# Shaping an antibody against a Sphingomonas DUF1488 protein

How does a binder cover a surface where acidic side chains lie among aromatic rings and prolines? Burying nonpolar surface is generally favorable, but a carboxylate that gives up its water needs a polar partner in return. This site on a DUF1488 domain-containing protein from Sphingomonas poses both problems to an antibody Fv.

Target sequence: MPNTGLTIDTATFTDNPTDYQVEFTGTVDDEQQQFAVKYSALEALAGEQTLDDPLSVAQAQTARLAEAAGKALGRGQASDLVTIGEGDLL

Starting heavy and light variable domains: VH: EVQLVQSGAEVKKPGESLKISCKGSGYSDDLISVGWVRQMPGKGLEWMGMILLITNKAYYSEKFKVQVTISADKSISTAYLQWSSLKASDTAMYYCARPKSIDDTQYEYWGQGTLVTVSS VL: DIVMTQTPLSLSVTPGQPASISCRSSQSLVRYDGRTYLHWYLQKPGQSPQLLIYEASNRASGVPDRFSGSGSGTDFTLKISRVEAEDVGVYYCMQQYQVPYTFGQGTKVEIK

Structure prediction before any mutation:
Amino acid sequence: MPNTGLTIDTATFTDNPTDYQVEFTGTVDDEQQQFAVKYSALEALAGEQTLDDPLSVAQAQTARLAEAAGKALGRGQASDLVTIGEGDLL
Amino acid sequence: EVQLVQSGAEVKKPGESLKISCKGSGYSDDLISVGWVRQMPGKGLEWMGMILLITNKAYYSEKFKVQVTISADKSISTAYLQWSSLKASDTAMYYCARPKSIDDTQYEYWGQGTLVTVSS
Amino acid sequence: DIVMTQTPLSLSVTPGQPASISCRSSQSLVRYDGRTYLHWYLQKPGQSPQLLIYEASNRASGVPDRFSGSGSGTDFTLKISRVEAEDVGVYYCMQQYQVPYTFGQGTKVEIK
Repeated sequence: MPNTGLTIDTATFTDNPTDYQVEFTGTVDDEQQQFAVKYSALEALAGEQTLDDPLSVAQAQTARLAEAAGKALGRGQASDLVTIGEGDLL
Repeated sequence: EVQLVQSGAEVKKPGESLKISCKGSGYSDDLISVGWVRQMPGKGLEWMGMILLITNKAYYSEKFKVQVTISADKSISTAYLQWSSLKASDTAMYYCARPKSIDDTQYEYWGQGTLVTVSS
Repeated sequence: DIVMTQTPLSLSVTPGQPASISCRSSQSLVRYDGRTYLHWYLQKPGQSPQLLIYEASNRASGVPDRFSGSGSGTDFTLKISRVEAEDVGVYYCMQQYQVPYTFGQGTKVEIK
């Protein structure tokens, strides 16, 4: 399941404080998928790093985000935006 | 039964500094975010900015970006609005507000307001 | 910045009569999740603002059913089916679609 052709376009990371998330585009088997990682999941990924720069945390954790994105995509069905929560980090 | 309790009214002179507070209480223990809203005498509401507690990052309306600092102390569930040098035009009522949950944007809870009077 | 425009800015209403307030945004307030990030607040004289309607059409807790909200994308309406004395105050629409959040100018509702 992890890394099943999923590649994150790190240039697309966008901070969205209104929805408490960082948004990005991933590519799965040459098809683009929109993702949002909730701040709570980013905080779990950050460990001791503060979340005062959510984009920097997302950049630093791209490999783990790709794995979590794959898990979130695998459990959900047909969605324009796939949300990555803490449960997707297991 | 979430409450937002703001610090008391202030009478200040131009050039003085000021830090006002907004403390959350009740068993809804996470502020989530706190927004600050200004209302000048006889005028409408203006969103000044907010702080997100999970990131400790403040976001500002451009008008207020260099005028004030928004901060928080998560350990005591308190957000702050502060000026380094007050002007007479800062005379206004200041409200804090927050959403009910992380899934909501709307301001369900409002503080009672802090009247700041700046006069020469 | 998203500009929120309210009309009218002032409304004088005979008790028991309906009132209607319009709010227009400079861009759509609907996000990818289908939710509309337009909210209505009421500020009664001498009080803090209070949430009245959230997400265009949902009444906040404790808000009487004579208040209703409607609208699409950029055009929103707040209706009061029968205005009562306790409804006096200033009504604001607010977008919380994107930072910076912005209020409309407010509509002052008075009893005639």

All structures and binding changes here are computed, with none measured. Numbering runs sequentially along each chain and follows no antibody scheme. Binder residues are marked heavy or light. Each candidate is compared with its parent, the best design so far.

## Heavy I32R

Does heavy I32R leave predicted binding intact? Yes, essentially untouched.

In CDR-H1, the isoleucine rests against target Y20, while arginine only grazes that ring. Loosening this contact seems to cost little, which suggests that it is a minor part of the interface. The starting design remains the parent.

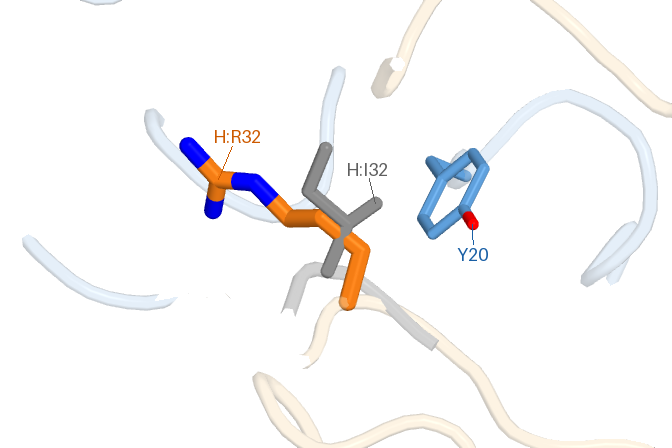
Heavy I32R beside target Y20, with the old side chain in gray, the new one in orange and the target in blue. Here and below, any dashes link polar atoms that lie close in one sampled model; only those that persist from model to model count as bonds in the text.

## Heavy T55I and light R31K/V99Y

With heavy T55I and light R31K/V99Y, does the modelled hold on the target change? Yes, it is predicted to loosen.

In the parent, heavy T55 in CDR-H2 lies against target Y39, L51 and P54 and shares a backbone hydrogen bond with target D52. Light R31 in CDR-L1 forms a salt bridge with target D19, and light V99 in CDR-L3 skims target P17 and T18. The candidate cannot be placed reliably, so its contacts offer no explanation, and no single swap can be blamed. All are dropped.

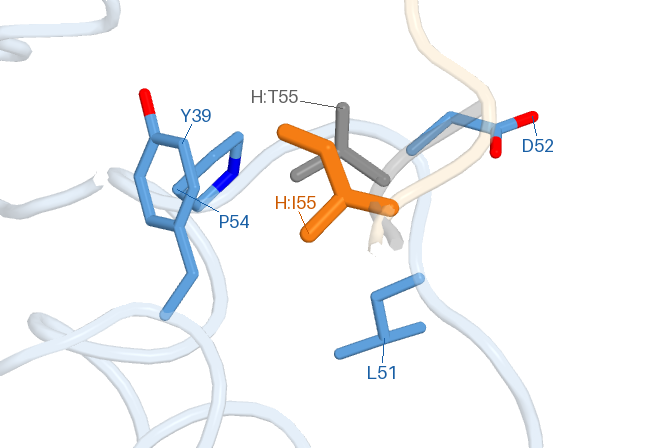
Heavy T55I with target Y39, L51, D52 and P54.

## Light Y37N

Would you agree that light Y37N should bind better than the parent? Agreed: it is predicted to bind far better.

This CDR-L1 tyrosine only brushes target D19, and the smaller asparagine only brushes target T18. Elsewhere, heavy I54 leaves target E43, and heavy T55 loses its backbone hydrogen bond to target D52. These contacts do not explain so large a gain. The candidate becomes the parent.

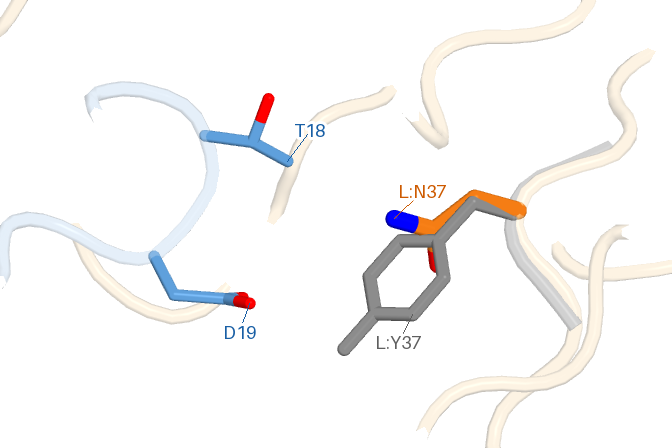
Light Y37N near target T18 and D19.

## Light V99I

Would light V99I bind more weakly than the parent, or more strongly? Far more weakly, the prediction says.

Isoleucine adds one carbon and turns a glancing contact with target P17 into real packing, while heavy I54 gains target E43 and L51. However, heavy M50 loses target P17, and target D15 loses both its salt bridge to heavy K57 and its packing with heavy Y59. The extra bulk may shift the target away from more useful partners. Valine stays.

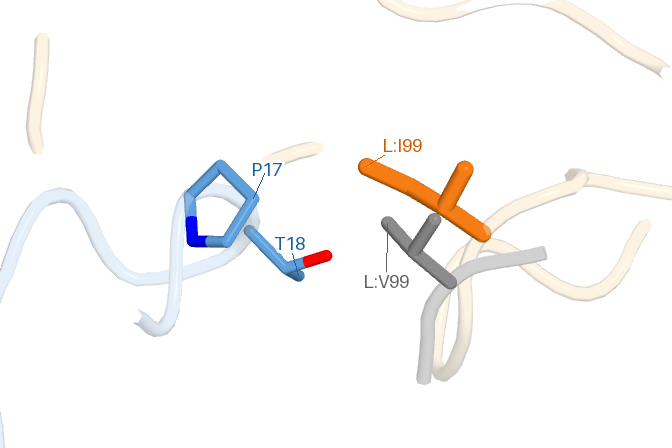
Light V99I beside target P17 and T18.

## Heavy I102E

Is binding expected to survive heavy I102E unharmed? No, predicted binding is badly impaired.

In CDR-H3, isoleucine leans on target Y20. Glutamate keeps that contact, reaches target K38 and hydrogen-bonds to target S40. Heavy S33 and I54 also gain contacts, but heavy Y59 loses its packing on target D15 and its hydrogen bond to target Y39. In this parent, those losses may outweigh the additions. The swap is set aside.

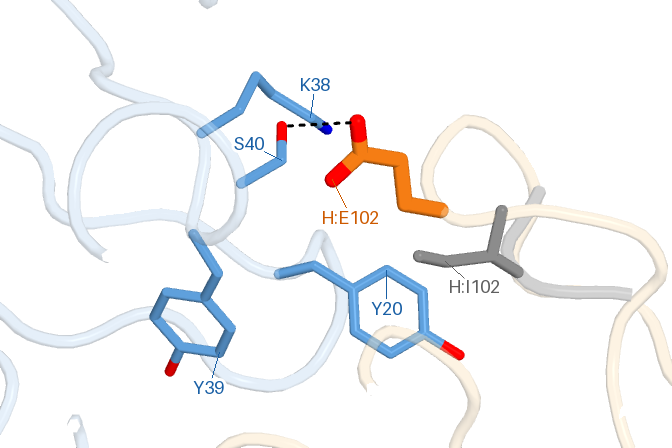
Heavy I102E among target Y20, K38, Y39 and S40.

## Light Y97L

If we swap in light Y97L, does the binder hold on any differently? Not really; its predicted hold is about the same.

The CDR-L3 tyrosine scarcely meets target T18, whereas leucine comes with a backbone hydrogen bond to it. A backbone bond needs no particular side chain, and the ring appears dispensable. The parent is kept.

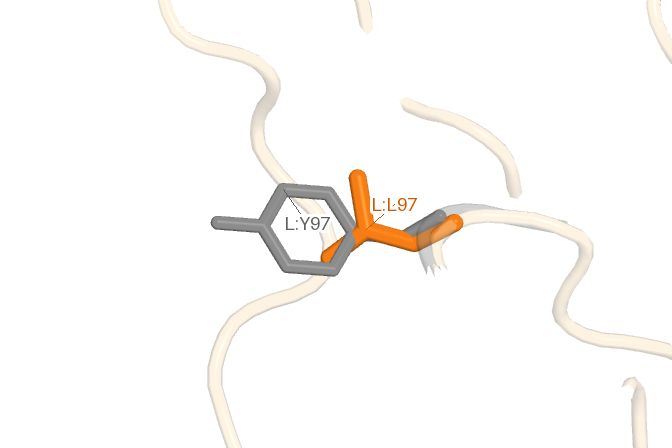
Light Y97L, with no target residue near enough to be drawn.

## Light Y32R

Is it fair to expect a better binder from light Y32R? No, it is predicted to bind worse.

Tyrosine in this CDR-L1 position sits against target L81. Arginine retains that contact and adds a salt bridge to target E23 and a hydrogen bond to target Q34, so the contacts alone do not explain the decline. Possibly the new bonds fail to repay the cost of desolvating and ordering a flexible, charged side chain. Tyrosine stays.

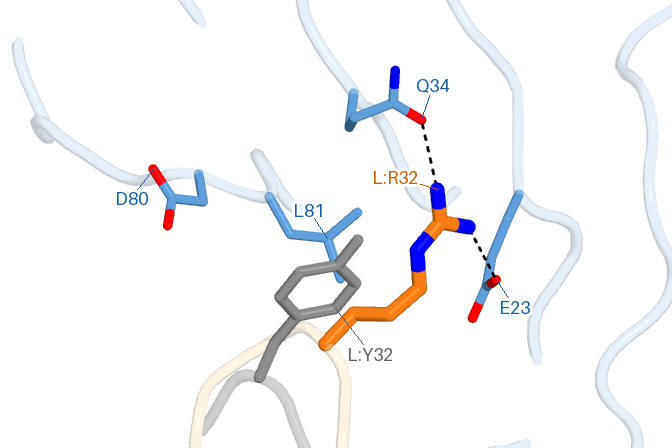
Light Y32R with target E23, Q34, D80 and L81.

## Heavy Y59F and light Q98M/Y101T

Would heavy Y59F with light Q98M/Y101T weaken or strengthen modelled binding? It is predicted to weaken it greatly.

Heavy Y59 in CDR-H2 hydrogen-bonds to target D15 and Y39 and packs against target D15 and P17. Phenylalanine, lacking the hydroxyl, keeps only the proline contact. In CDR-L3, light Y101T gives up a hydrogen bond to target T18, while light Q98M remains marginal. Heavy K57 also loses its salt bridge, although heavy S33 and I54 gain contacts. The missing polar bonds are a plausible cause, but the swaps cannot be judged separately. None is kept.

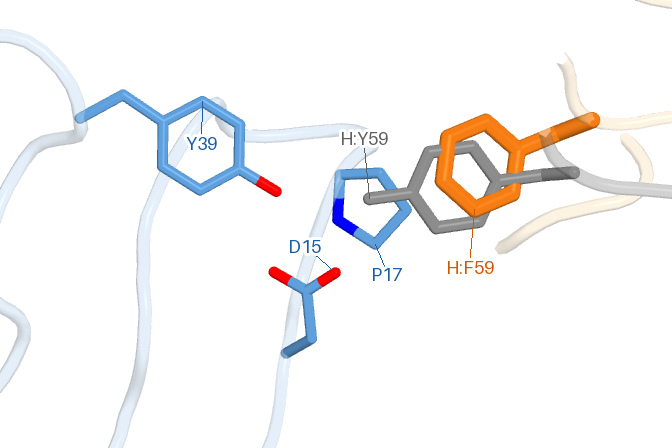
Heavy Y59F facing target D15, P17 and Y39.

## Heavy Y59N

Does heavy Y59N alone preserve computed binding? No, the prediction is far worse.

No dependable bound structure emerges. Asparagine can make hydrogen bonds, but it is probably too short to reach target D15 and Y39 as tyrosine does, and it has no ring to lay against target P17. Polarity alone seems insufficient here. The parent stands.

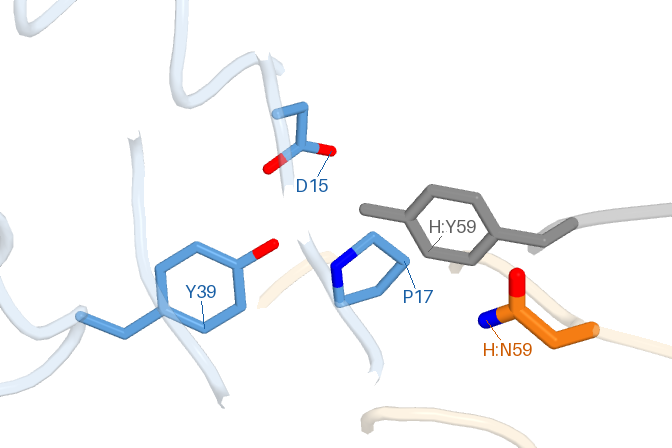
Heavy Y59N with target D15, P17 and Y39.

## Light Y101R

Does light Y101R alter the expected grip on the target? Yes, the binder is predicted to lose much of its hold.

The parent's tyrosine hydrogen-bonds to target T18. Arginine's contacts are unknown because the candidate's placement is uncertain. It can donate hydrogen bonds too, but a flexible cation may be a poor substitute for a hydroxyl held on a rigid ring. Tyrosine is retained.

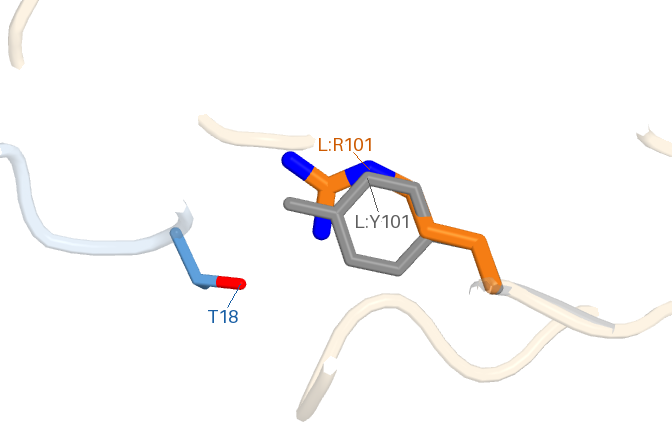
Light Y101R laid onto the parent's pose, beside target T18.

## Heavy L52V

Suppose someone expects heavy L52V to beat the parent: should we agree? Yes, it is predicted to bind better.

Leucine in CDR-H2 touches target P17, Y20 and Y39. The shorter valine releases the proline but keeps both tyrosines. Meanwhile, heavy S33 gains a hydrogen bond to target Y20, and heavy I54 settles against S40 and E43 in a target helix. Trimming the side chain may let its neighbors approach more closely. This candidate, which also carries light Y37N, becomes the parent.

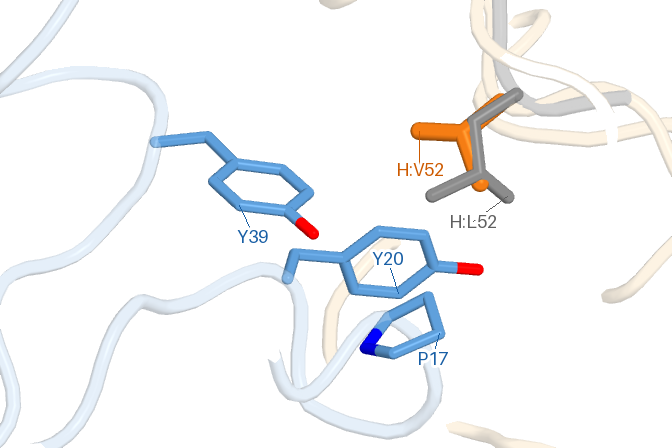
Heavy L52V among target P17, Y20 and Y39.

## Heavy T55D

Should we expect weaker or stronger binding from heavy T55D? Much weaker, by prediction.

Threonine fits against target Y39, L51 and P54. Aspartate keeps the latter two, loses the tyrosine and brings a negative charge close to target D15. Repulsion, together with a carboxylate in nonpolar surroundings, is a likely reason for this loss. Threonine stays.

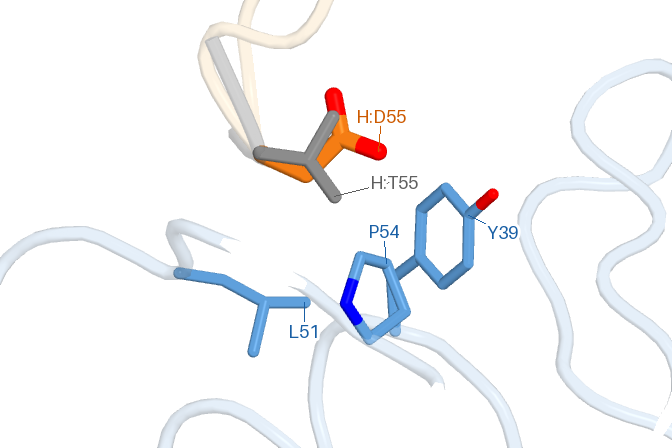
Heavy T55D beside target Y39, L51 and P54.

## Heavy Y59E and light R31T/Y97H

Do heavy Y59E and light R31T/Y97H leave modelled binding intact? No, they are predicted to impair it severely.

With no trustworthy pose for the candidate, we can only reason from the parent. Glutamate puts an acid where heavy Y59 bonds to target D15, itself an acid. Threonine removes the charge that pairs light R31 with target D19, while light Y97 has little contact to lose. The result fits the other losses involving heavy Y59 without isolating that swap. The parent is unchanged.

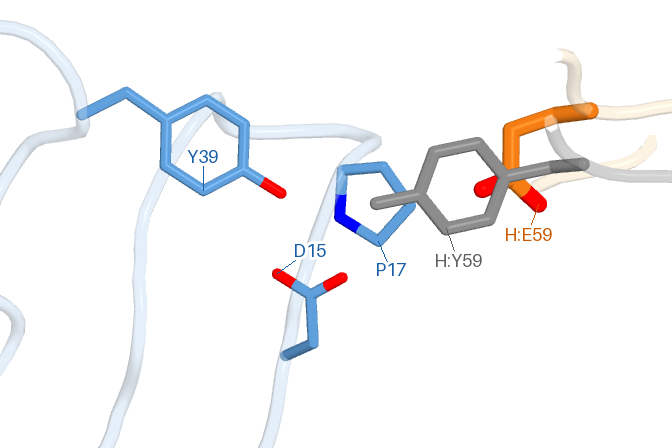
Heavy Y59E near target D15, P17 and Y39.

## Heavy V52Y/I54K and light Q96L

If we introduce heavy V52Y/I54K and light Q96L, is the computed hold any different? Yes, it is predicted to be far weaker.

Heavy V52 nestles against target Y20 and Y39, and heavy I54 against target Y39, S40 and E43. Light Q96 in CDR-L3 just reaches target T18. The candidate's binding geometry is unresolved. A large ring may crowd a position where valine outperforms leucine, and lysine may sacrifice packing despite the nearby acid, but neither idea is tested alone. All these swaps are discarded.

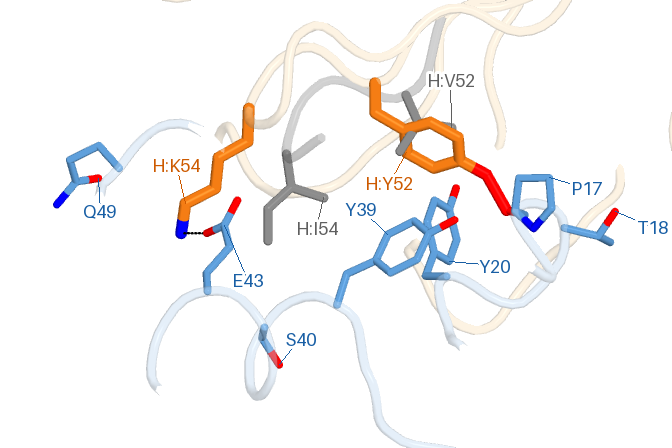
Heavy V52Y/I54K with target residues including Y20, Y39, S40 and E43.

## Heavy I102E and light N37Y/Q96N

Would you agree that heavy I102E with light N37Y/Q96N should improve on the parent? Agreed: predicted binding is better.

Heavy E102 rests on target Y20, as isoleucine does. Light N37 and Q96 only graze target T18, but both replacements pack against it. Light N96 adds a backbone hydrogen bond there, and the restored light Y37 packs against and hydrogen-bonds to target D19. Light R31 moves its salt bridge from target D19 to E23, light Y32 meets target Q34, and heavy T105 reaches target T18.

Heavy I102E alone does badly in an earlier parent, and removing light Y37 helps the starting design, so these positions appear to depend on their surroundings. The shorter light N96 might let the loops reseat, but no single swap can take the credit. All three are carried forward.

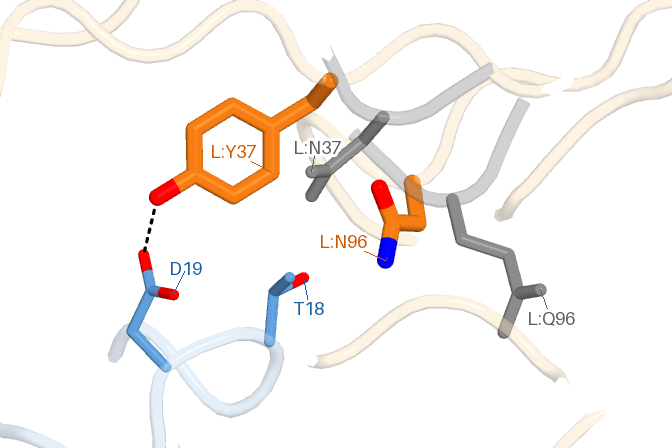
Light N37Y/Q96N beside target T18 and D19.

## What this target wants

That last candidate is the best of the series and is predicted to bind far better than the start, with a confidently modelled interface. Its net changes are heavy L52V/I102E and light Q96N.

Final sequence: VH: EVQLVQSGAEVKKPGESLKISCKGSGYSDDLISVGWVRQMPGKGLEWMGMIVLITNKAYYSEKFKVQVTISADKSISTAYLQWSSLKASDTAMYYCARPKSEDDTQYEYWGQGTLVTVSS VL: DIVMTQTPLSLSVTPGQPASISCRSSQSLVRYDGRTYLHWYLQKPGQSPQLLIYEASNRASGVPDRFSGSGSGTDFTLKISRVEAEDVGVYYCMQNYQVPYTFGQGTKVEIK

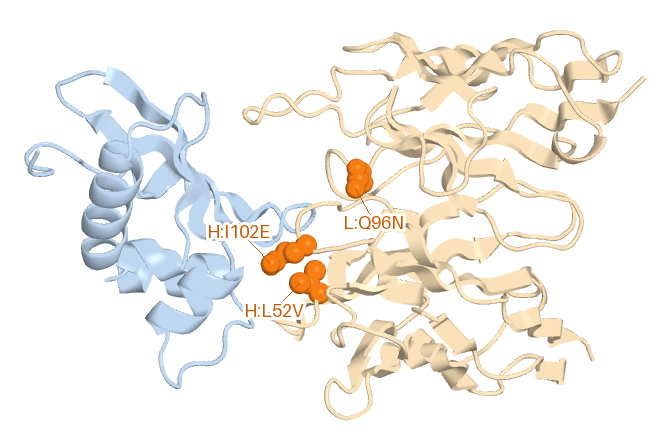
The final complex, with the target in pale blue, the binder in pale orange and side chains that differ from the start as orange spheres.

The predictions favor compact packing around target Y20 and Y39: valine at heavy 52, flanked by isoleucine at heavy 54 and threonine at heavy 55, with heavy S33 supplying a hydrogen bond. They also favor well-placed partners for target D15, P17 and T18. Heavy K57 supplies a positive charge, heavy M50 and light V99 supply nonpolar surface, and heavy Y59 and light Y101 each offer a ring and a hydroxyl. Heavy E102 with light Y37 and N96 is favored as a set, while heavy 32 and light 97 tolerate the swaps tried singly.

The predictions argue against replacing heavy Y59 or light Y101, placing an acid near target D15, enlarging light 99 or putting arginine at light 32. Added contacts do not ensure better predicted binding, so judge each swap by what happens across the whole interface.